# Side-chain preferences of a minibinder against a Nitrososphaerota nucleotidyl transferase domain

A histidine on a helix near the target's C-terminus is surrounded by polar and aromatic side chains of the starting binder. The target is a nucleotidyl transferase domain-containing protein from Nitrososphaerota, and the binder has 64 residues. All structures and effects described here are predictions from a structural model, plausible but unverified by experiment.

Target sequence: MQYSIEKTPLGTAGAIKKALKKISGKSFIVINGDIITNLNLKKITNKPNCIAAIELRTKFGTMKINKNKIVRFNEKTDVENIWMNPGVYHLDASIGKILPRKGSLEGLIFPKLVKKNLLSTIKFKNVLWHSIDSHKDIEICSNDMKSKKYSKYFKK

Starting binder: MVELYFPENTEPEFREKITKLVEELVEEYGHVNIAAFDKPYKGKTPAIPIKDEEIGKDVIIILN

The binder's helix lies against that histidine, target His135, and nearby hydrophobic residues, while its second and fourth strands pair with the target's backbone. Each design adds mutations to the incumbent, the best binder so far. Residues belong to the binder unless identified as the target's.

## 1. Positions 18 and 21

This design has valine in place of Ile18 and alanine in place of Leu21. Both original helix residues fill hydrophobic surface, Ile18 against target Ile132 and Ile138, and Leu21 against target Ile36, Cys141, Ser142 and Met145. In silico, the pair should lower affinity. No reliable binding arrangement emerges, possibly because the smaller side chains leave a gap beneath the helix.

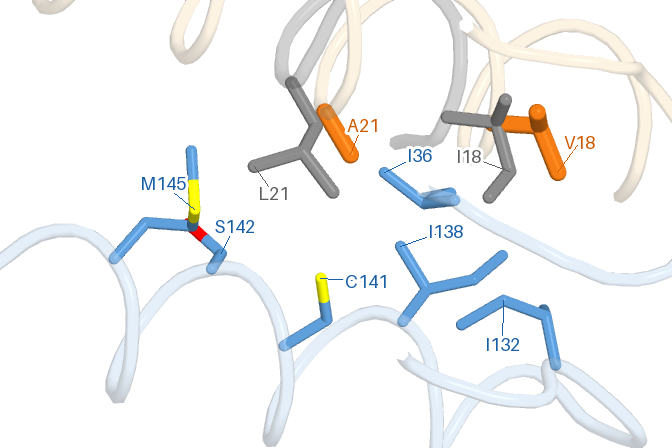
Ala21 and Val18 near target Ile36, Ile132, Ile138 and Met145, with old side chains gray, new ones orange and target residues blue. Each close-up shows one of several predicted models, with close polar atoms joined by dashes; the text counts only contacts that most of the models share.

## 2. Positions 31 and 62

Glycine stands in place of His31, a loop residue without steady target contact, and leucine in place of Ile62, which packs against target Thr12, Ile16 and Val30 from the fourth strand. When these mutations enter the incumbent, predicted binding is essentially unchanged. Leu62 preserves that packing and the backbone hydrogen bonds to target Ile31 and Gly33, suggesting tolerance of either aliphatic shape. Gly31 only grazes the target.

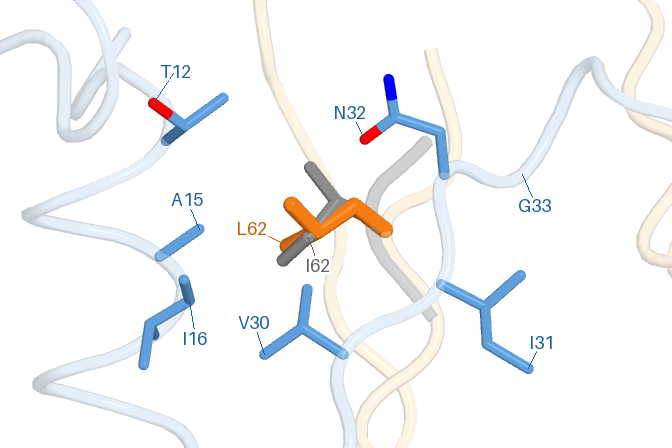
Leucine in place of Ile62, near target Thr12, Ile16 and Val30.

## 3. Positions 54 and 60

The mutations are leucine in place of Glu54, which brushes target Lys42, and phenylalanine in place of Ile60, a fourth-strand residue packed against target Ala19 and Phe28. Computationally, this binder compares unfavorably with the incumbent. Its placement is uncertain. The ring may crowd the paired strands, although losing an acid near a lysine could also matter.

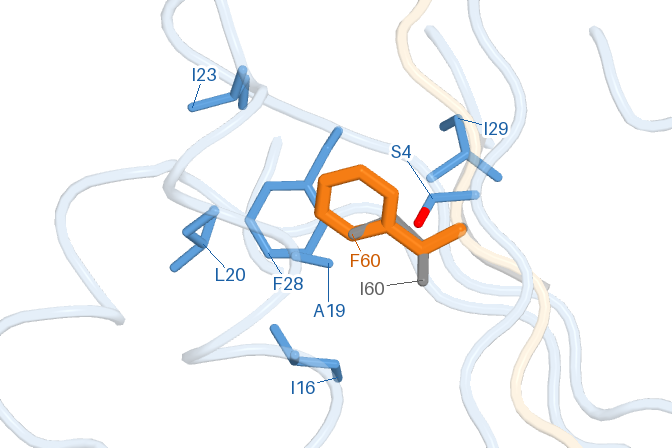
Phenylalanine in place of Ile60, near target Ala19, Ile23 and Phe28.

## 4. Positions 28 and 49

This design carries lysine in place of Glu28, a helix residue with no stable contact, and isoleucine in place of Pro49, which touches target Lys22 from the third strand. In silico, these mutations should raise affinity, and the design becomes the incumbent. Lys28 hydrogen-bonds to the backbone of target Met145. Ile49, which has the amide hydrogen that proline lacks, pairs with the backbone of target Gln2 and adds packing against target Ala19. Either could explain the gain.

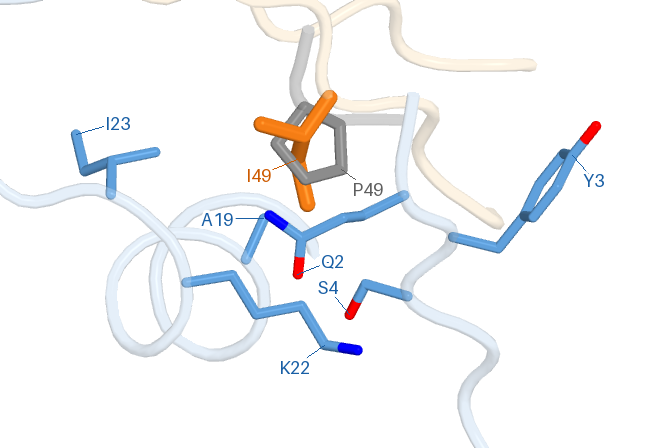
Isoleucine in place of Pro49, near target Gln2, Ala19 and Lys22.

## 5. Positions 46 and 49

Valine goes in place of Pro46, which rests on target Ile5, and proline in place of Ile49, the partner of target Gln2. With both introduced, modelled binding stays about the same. Val46 has only slight contact with target Ala15, and Pro49 retains only target Lys22. The backbone bond at position 49 thus seems dispensable here, perhaps offset by new packing of Tyr29 on target Tyr150.

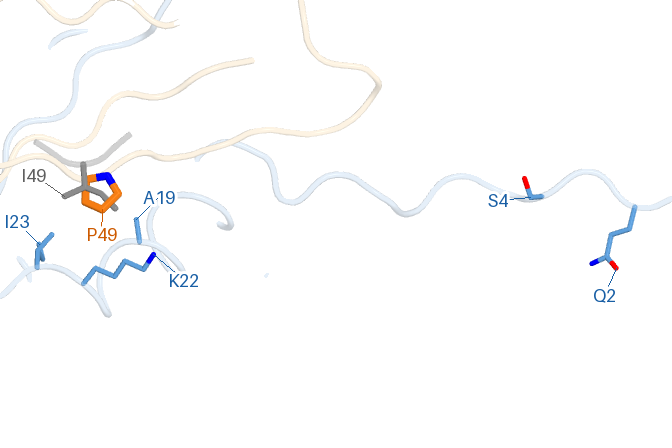
Proline in place of Ile49, near target Gln2, Ala19 and Lys22.

## 6. Positions 45 and 50

Here alanine is in place of Thr45, a loop residue contacting target Glu6 and Gly11, and methionine in place of Ile50, which skims target Met1. The computed binding is comparable to the incumbent's. Ala45 largely loses contact while Met50 packs against target Met1, so the changes may cancel or both be minor.

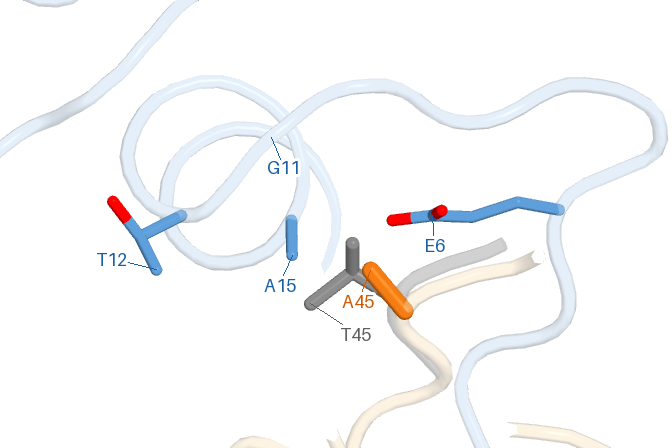
Alanine in place of Thr45, near target Glu6 and Gly11.

## 7. Positions 7 and 46

The design places leucine in place of Pro7, a loop residue lacking steady contact, and threonine in place of Pro46, beside target Ile5. In silico, affinity should rise, and both mutations are carried forward. Leu7 packs against target Tyr3, Tyr5 shifts from that residue to target Met1, and Thr46 keeps the contact with target Ile5. Added hydrophobic cover may help, though neither mutation is tested alone.

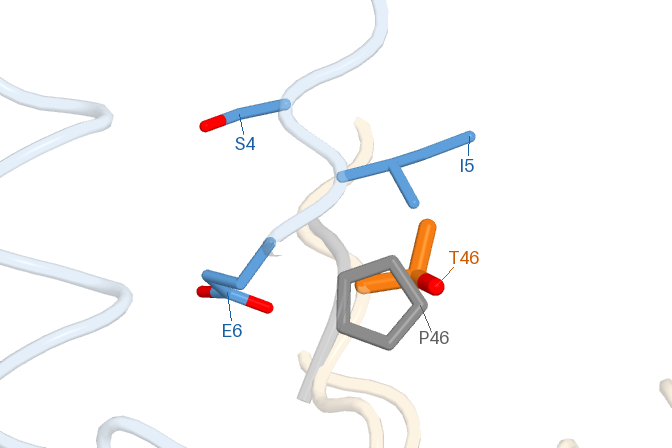
Threonine in place of Pro46, near target Ser4, Ile5 and Glu6.

## 8. Positions 11 and 18

Serine stands in place of Glu11, which hydrogen-bonds to target His135, and valine in place of Ile18, which contacts target Ile138. When the pair is introduced, predicted binding weakens. Ser11 appears too short to reach the histidine. Val18 still touches target Ile138, but Lys17 no longer does, so either shortening could contribute.

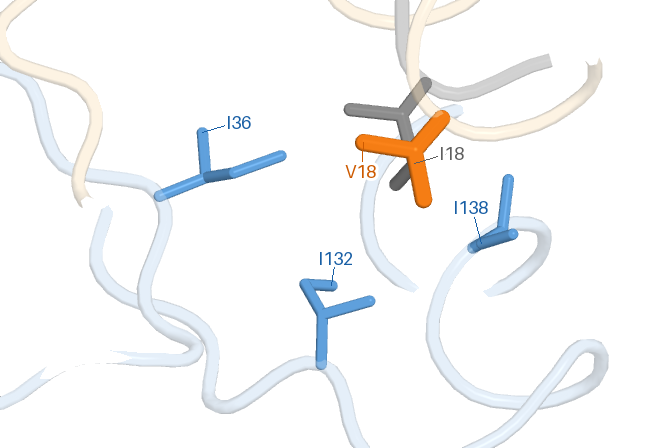
Valine in place of Ile18, near target Ile36, Ile132 and Ile138.

## 9. Positions 5 and 62

This design has valine in place of Tyr5, which meets target Met1 from the first strand, and valine in place of Ile62, which meets target Ile16. Computationally, it binds much as the incumbent does. Both contacts survive, and Val62 also touches target Thr12, suggesting that neither site needs the larger side chain.

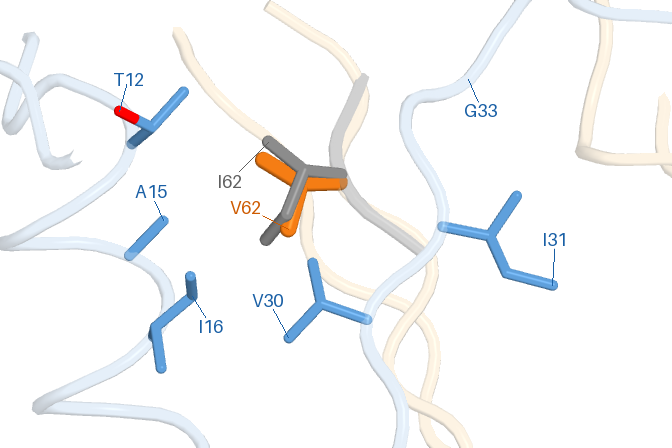
Valine in place of Ile62, near target Thr12, Ile16 and Val30.

## 10. Positions 11 and 49

The mutations are serine in place of Glu11, the partner of target His135, and histidine in place of Ile49, which contacts target Gln2, Ala19 and Lys22. In silico, they should reduce affinity. Ser11 makes no steady contact, and His49 keeps only target Lys22. Proline loses the same contacts without evident cost in design 5, so suspicion falls on Ser11, shared with design 8.

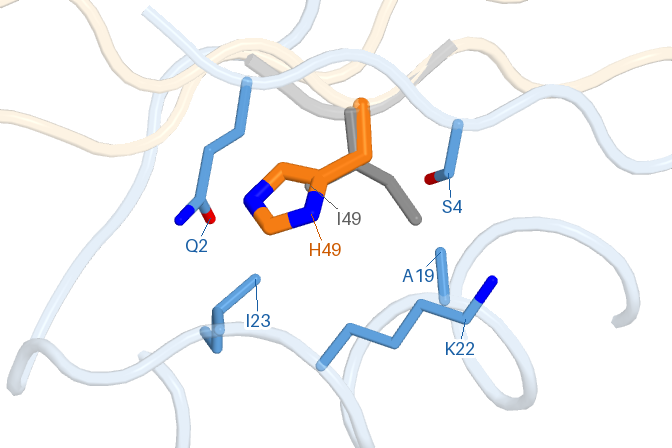
Histidine in place of Ile49, near target Gln2, Ala19 and Lys22.

## 11. Positions 24 and 44

Aspartate goes in place of Glu24, a helix residue lying on target Met145, and valine in place of Lys44, a loop residue grazing target Glu6. Introducing them leaves predicted binding essentially unchanged. Asp24 keeps its contact and Val44 packs against target Glu6, so the lysine's charge seems to contribute little.

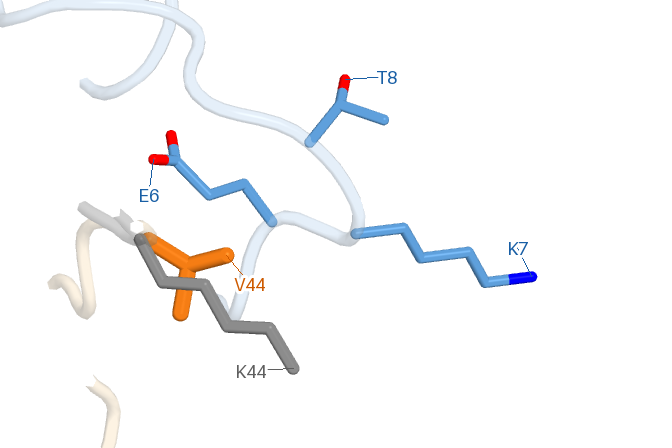
Valine in place of Lys44, near target Glu6, Lys7 and Thr8.

## 12. Positions 13 and 18

This design carries lysine in place of Glu13, which leans on target His135, and leucine in place of Ile18, beside target Ile138. In the model, it binds comparably to the incumbent. Lys13 scarcely reaches the histidine, implying that this contact is secondary. Leu18 retains its packing, and its equal bulk may be why it fares better than the designs containing Val18.

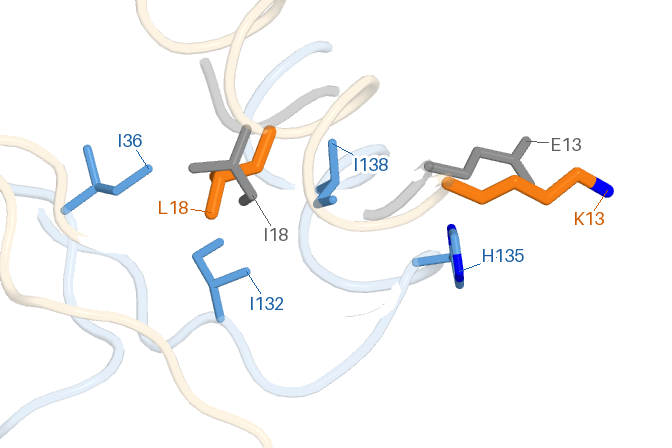
Leucine in place of Ile18 and lysine in place of Glu13, near target His135 and Ile138.

## 13. Positions 14 and 58

Glutamine stands in place of Phe14, whose ring packs against target Ile132, Ser134, His135 and Ile138. Leucine stands in place of Asp58, which touches target Ile23 and hydrogen-bonds to the backbone of target Ser24 and Ile29. In silico, affinity should fall sharply. The binder has no dependable placement. A polar group on a hydrophobic patch and a lost hydrogen-bonding side chain are both plausible causes.

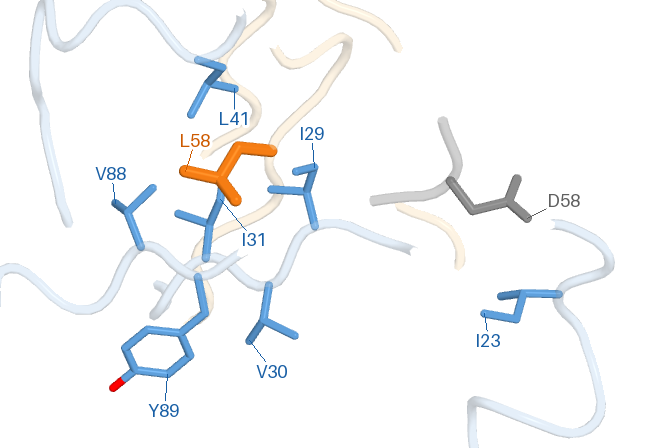
Leucine in place of Asp58, laid onto the earlier design's pose near target Ile23 and Ile29.

## 14. Positions 21 and 62

Here methionine is in place of Leu21, which covers target Ile36, Cys141, Ser142 and Met145, and valine in place of Ile62, beside target Ile16. With these mutations, modelled binding is little changed. Met21 trades target Ile36 for target Ile138, apparently filling the space as alanine could not. Val62 behaves as in design 9.

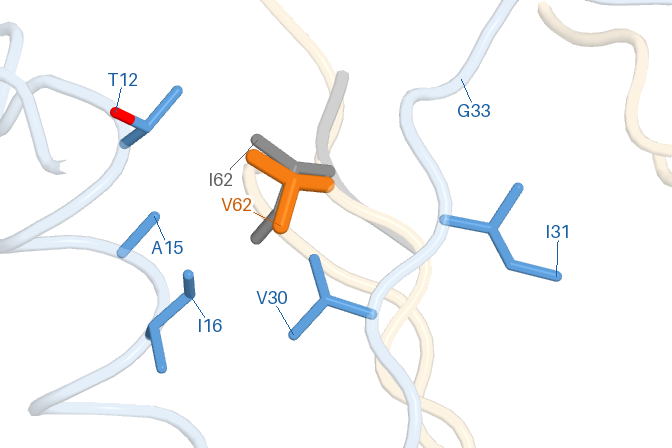
Valine in place of Ile62, near target Thr12, Ile16 and Val30.

## 15. Positions 34 and 57

The mutations are asparagine in place of Ile34, a loop residue brushing target Ile35, and glutamate in place of Lys57, which hydrogen-bonds to target Ser27 and touches target Ile29, Thr45 and His90. Computationally, this binder compares favorably with the incumbent and replaces it. Glu57 hydrogen-bonds to both target Ser27 and His90, suggesting that an acceptor suits this polar spot. Asn34 makes no steady contact but could act indirectly.

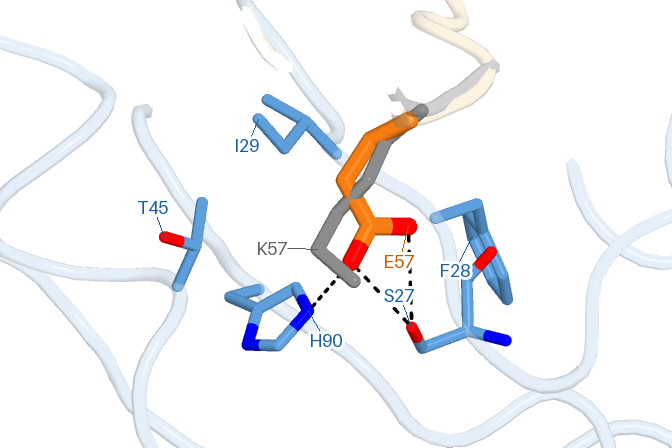
Glutamate in place of Lys57, near target Ser27, Ile29 and His90.

## 16. Positions 36 and 42

Valine goes in place of Ala36, whose backbone pairs with target Asp34, and aspartate in place of Lys42, a loop residue without stable contact. In silico, the pair should lower affinity. Val36 loses the backbone bond, and Lys39 loses its packing on target Asp34. Branching may hinder the second strand's close approach, though an indirect effect of Asp42, which has no steady contact either, remains possible.

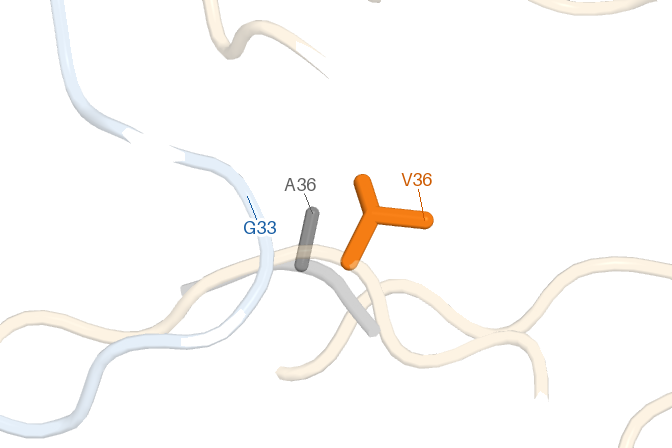
Valine in place of Ala36, near target Gly33.

## 17. Positions 59 and 63

This design alters the fourth strand, with methionine in place of Val59, which packs against target Ile29 and Ile31, and histidine in place of Leu63, which rests on target Gly33. When both are introduced, predicted binding is greatly weakened. Met59 loses target Ile31, while His63 hydrogen-bonds to target Asp34 and Asp38 loses its backbone bond to that residue. Poorer strand packing may contribute, but the contacts do not fully explain so large a drop.

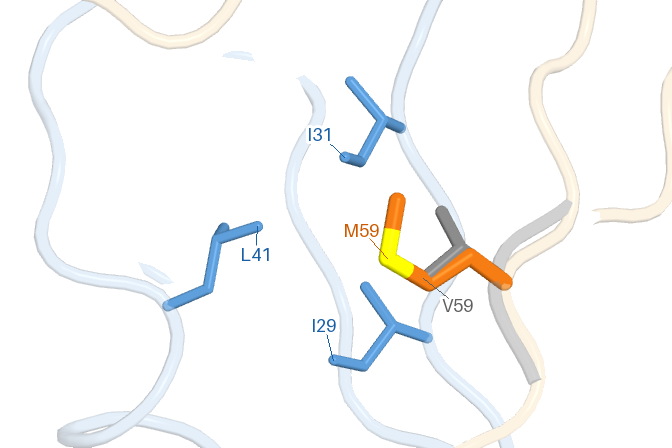
Methionine in place of Val59, near target Ile29, Ile31 and Leu41.

## 18. Positions 14 and 48

Histidine stands in place of Phe14, the ring set among target Ile132, Ser134, His135 and Ile138, and valine in place of Ile48, which packs against target Met1 and Tyr3. The computed binding is far poorer than the incumbent's. Val48 keeps its contacts, whereas His14 retains only target His135, and Glu11 loses its hydrogen bond there. Together with design 13, this suggests that position 14 needs a nonpolar side chain.

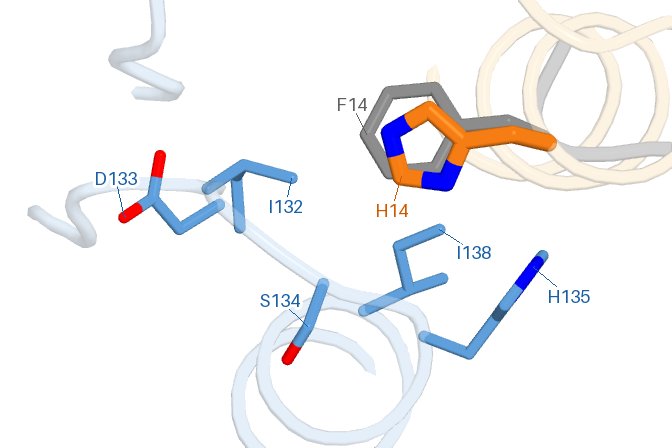
Histidine in place of Phe14, near target Ile132, His135 and Ile138.

## What the predictions favor

Design 15 is the best overall, with a confidently modelled interface and predicted binding far better than the start's. It carries Leu7, Lys28, Asn34, Thr46, Ile49 and Glu57.

Final binder: MVELYFLENTEPEFREKITKLVEELVEKYGHVNNAAFDKPYKGKTTAIIIKDEEIGEDVIIILN

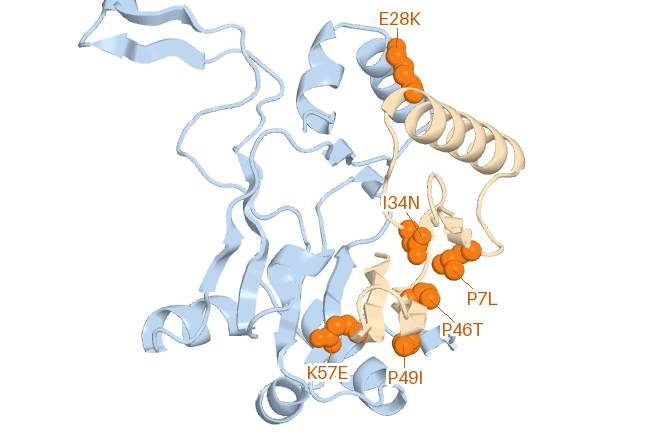
The final complex, with the target pale blue, the binder pale orange and side chains that differ from the start as orange spheres.

Because mutations come in pairs, individual preferences remain inferences. Against the target's helical patch from Ile132 to Met145, the predictions favor phenylalanine at binder position 14, isoleucine or leucine at 18, leucine or methionine at 21, and Glu11 reaching target His135.

Along the paired strands, they favor a small Ala36 and aliphatic Val59, Ile60 and Leu63, with isoleucine, leucine or valine at 62. Polar residues suit the margins: Glu57 at target Ser27 and His90, and Asp58 and Lys28 at the target's backbone. Leu7, Thr46 and Ile49 accompany predicted gains near the target's N-terminus, although that region tolerates several substitutions.

The predictions argue against polar residues at 14, shorter side chains at 11, 18 and 21, added bulk at 36, 59 and 60, leucine at 58 and histidine at 63.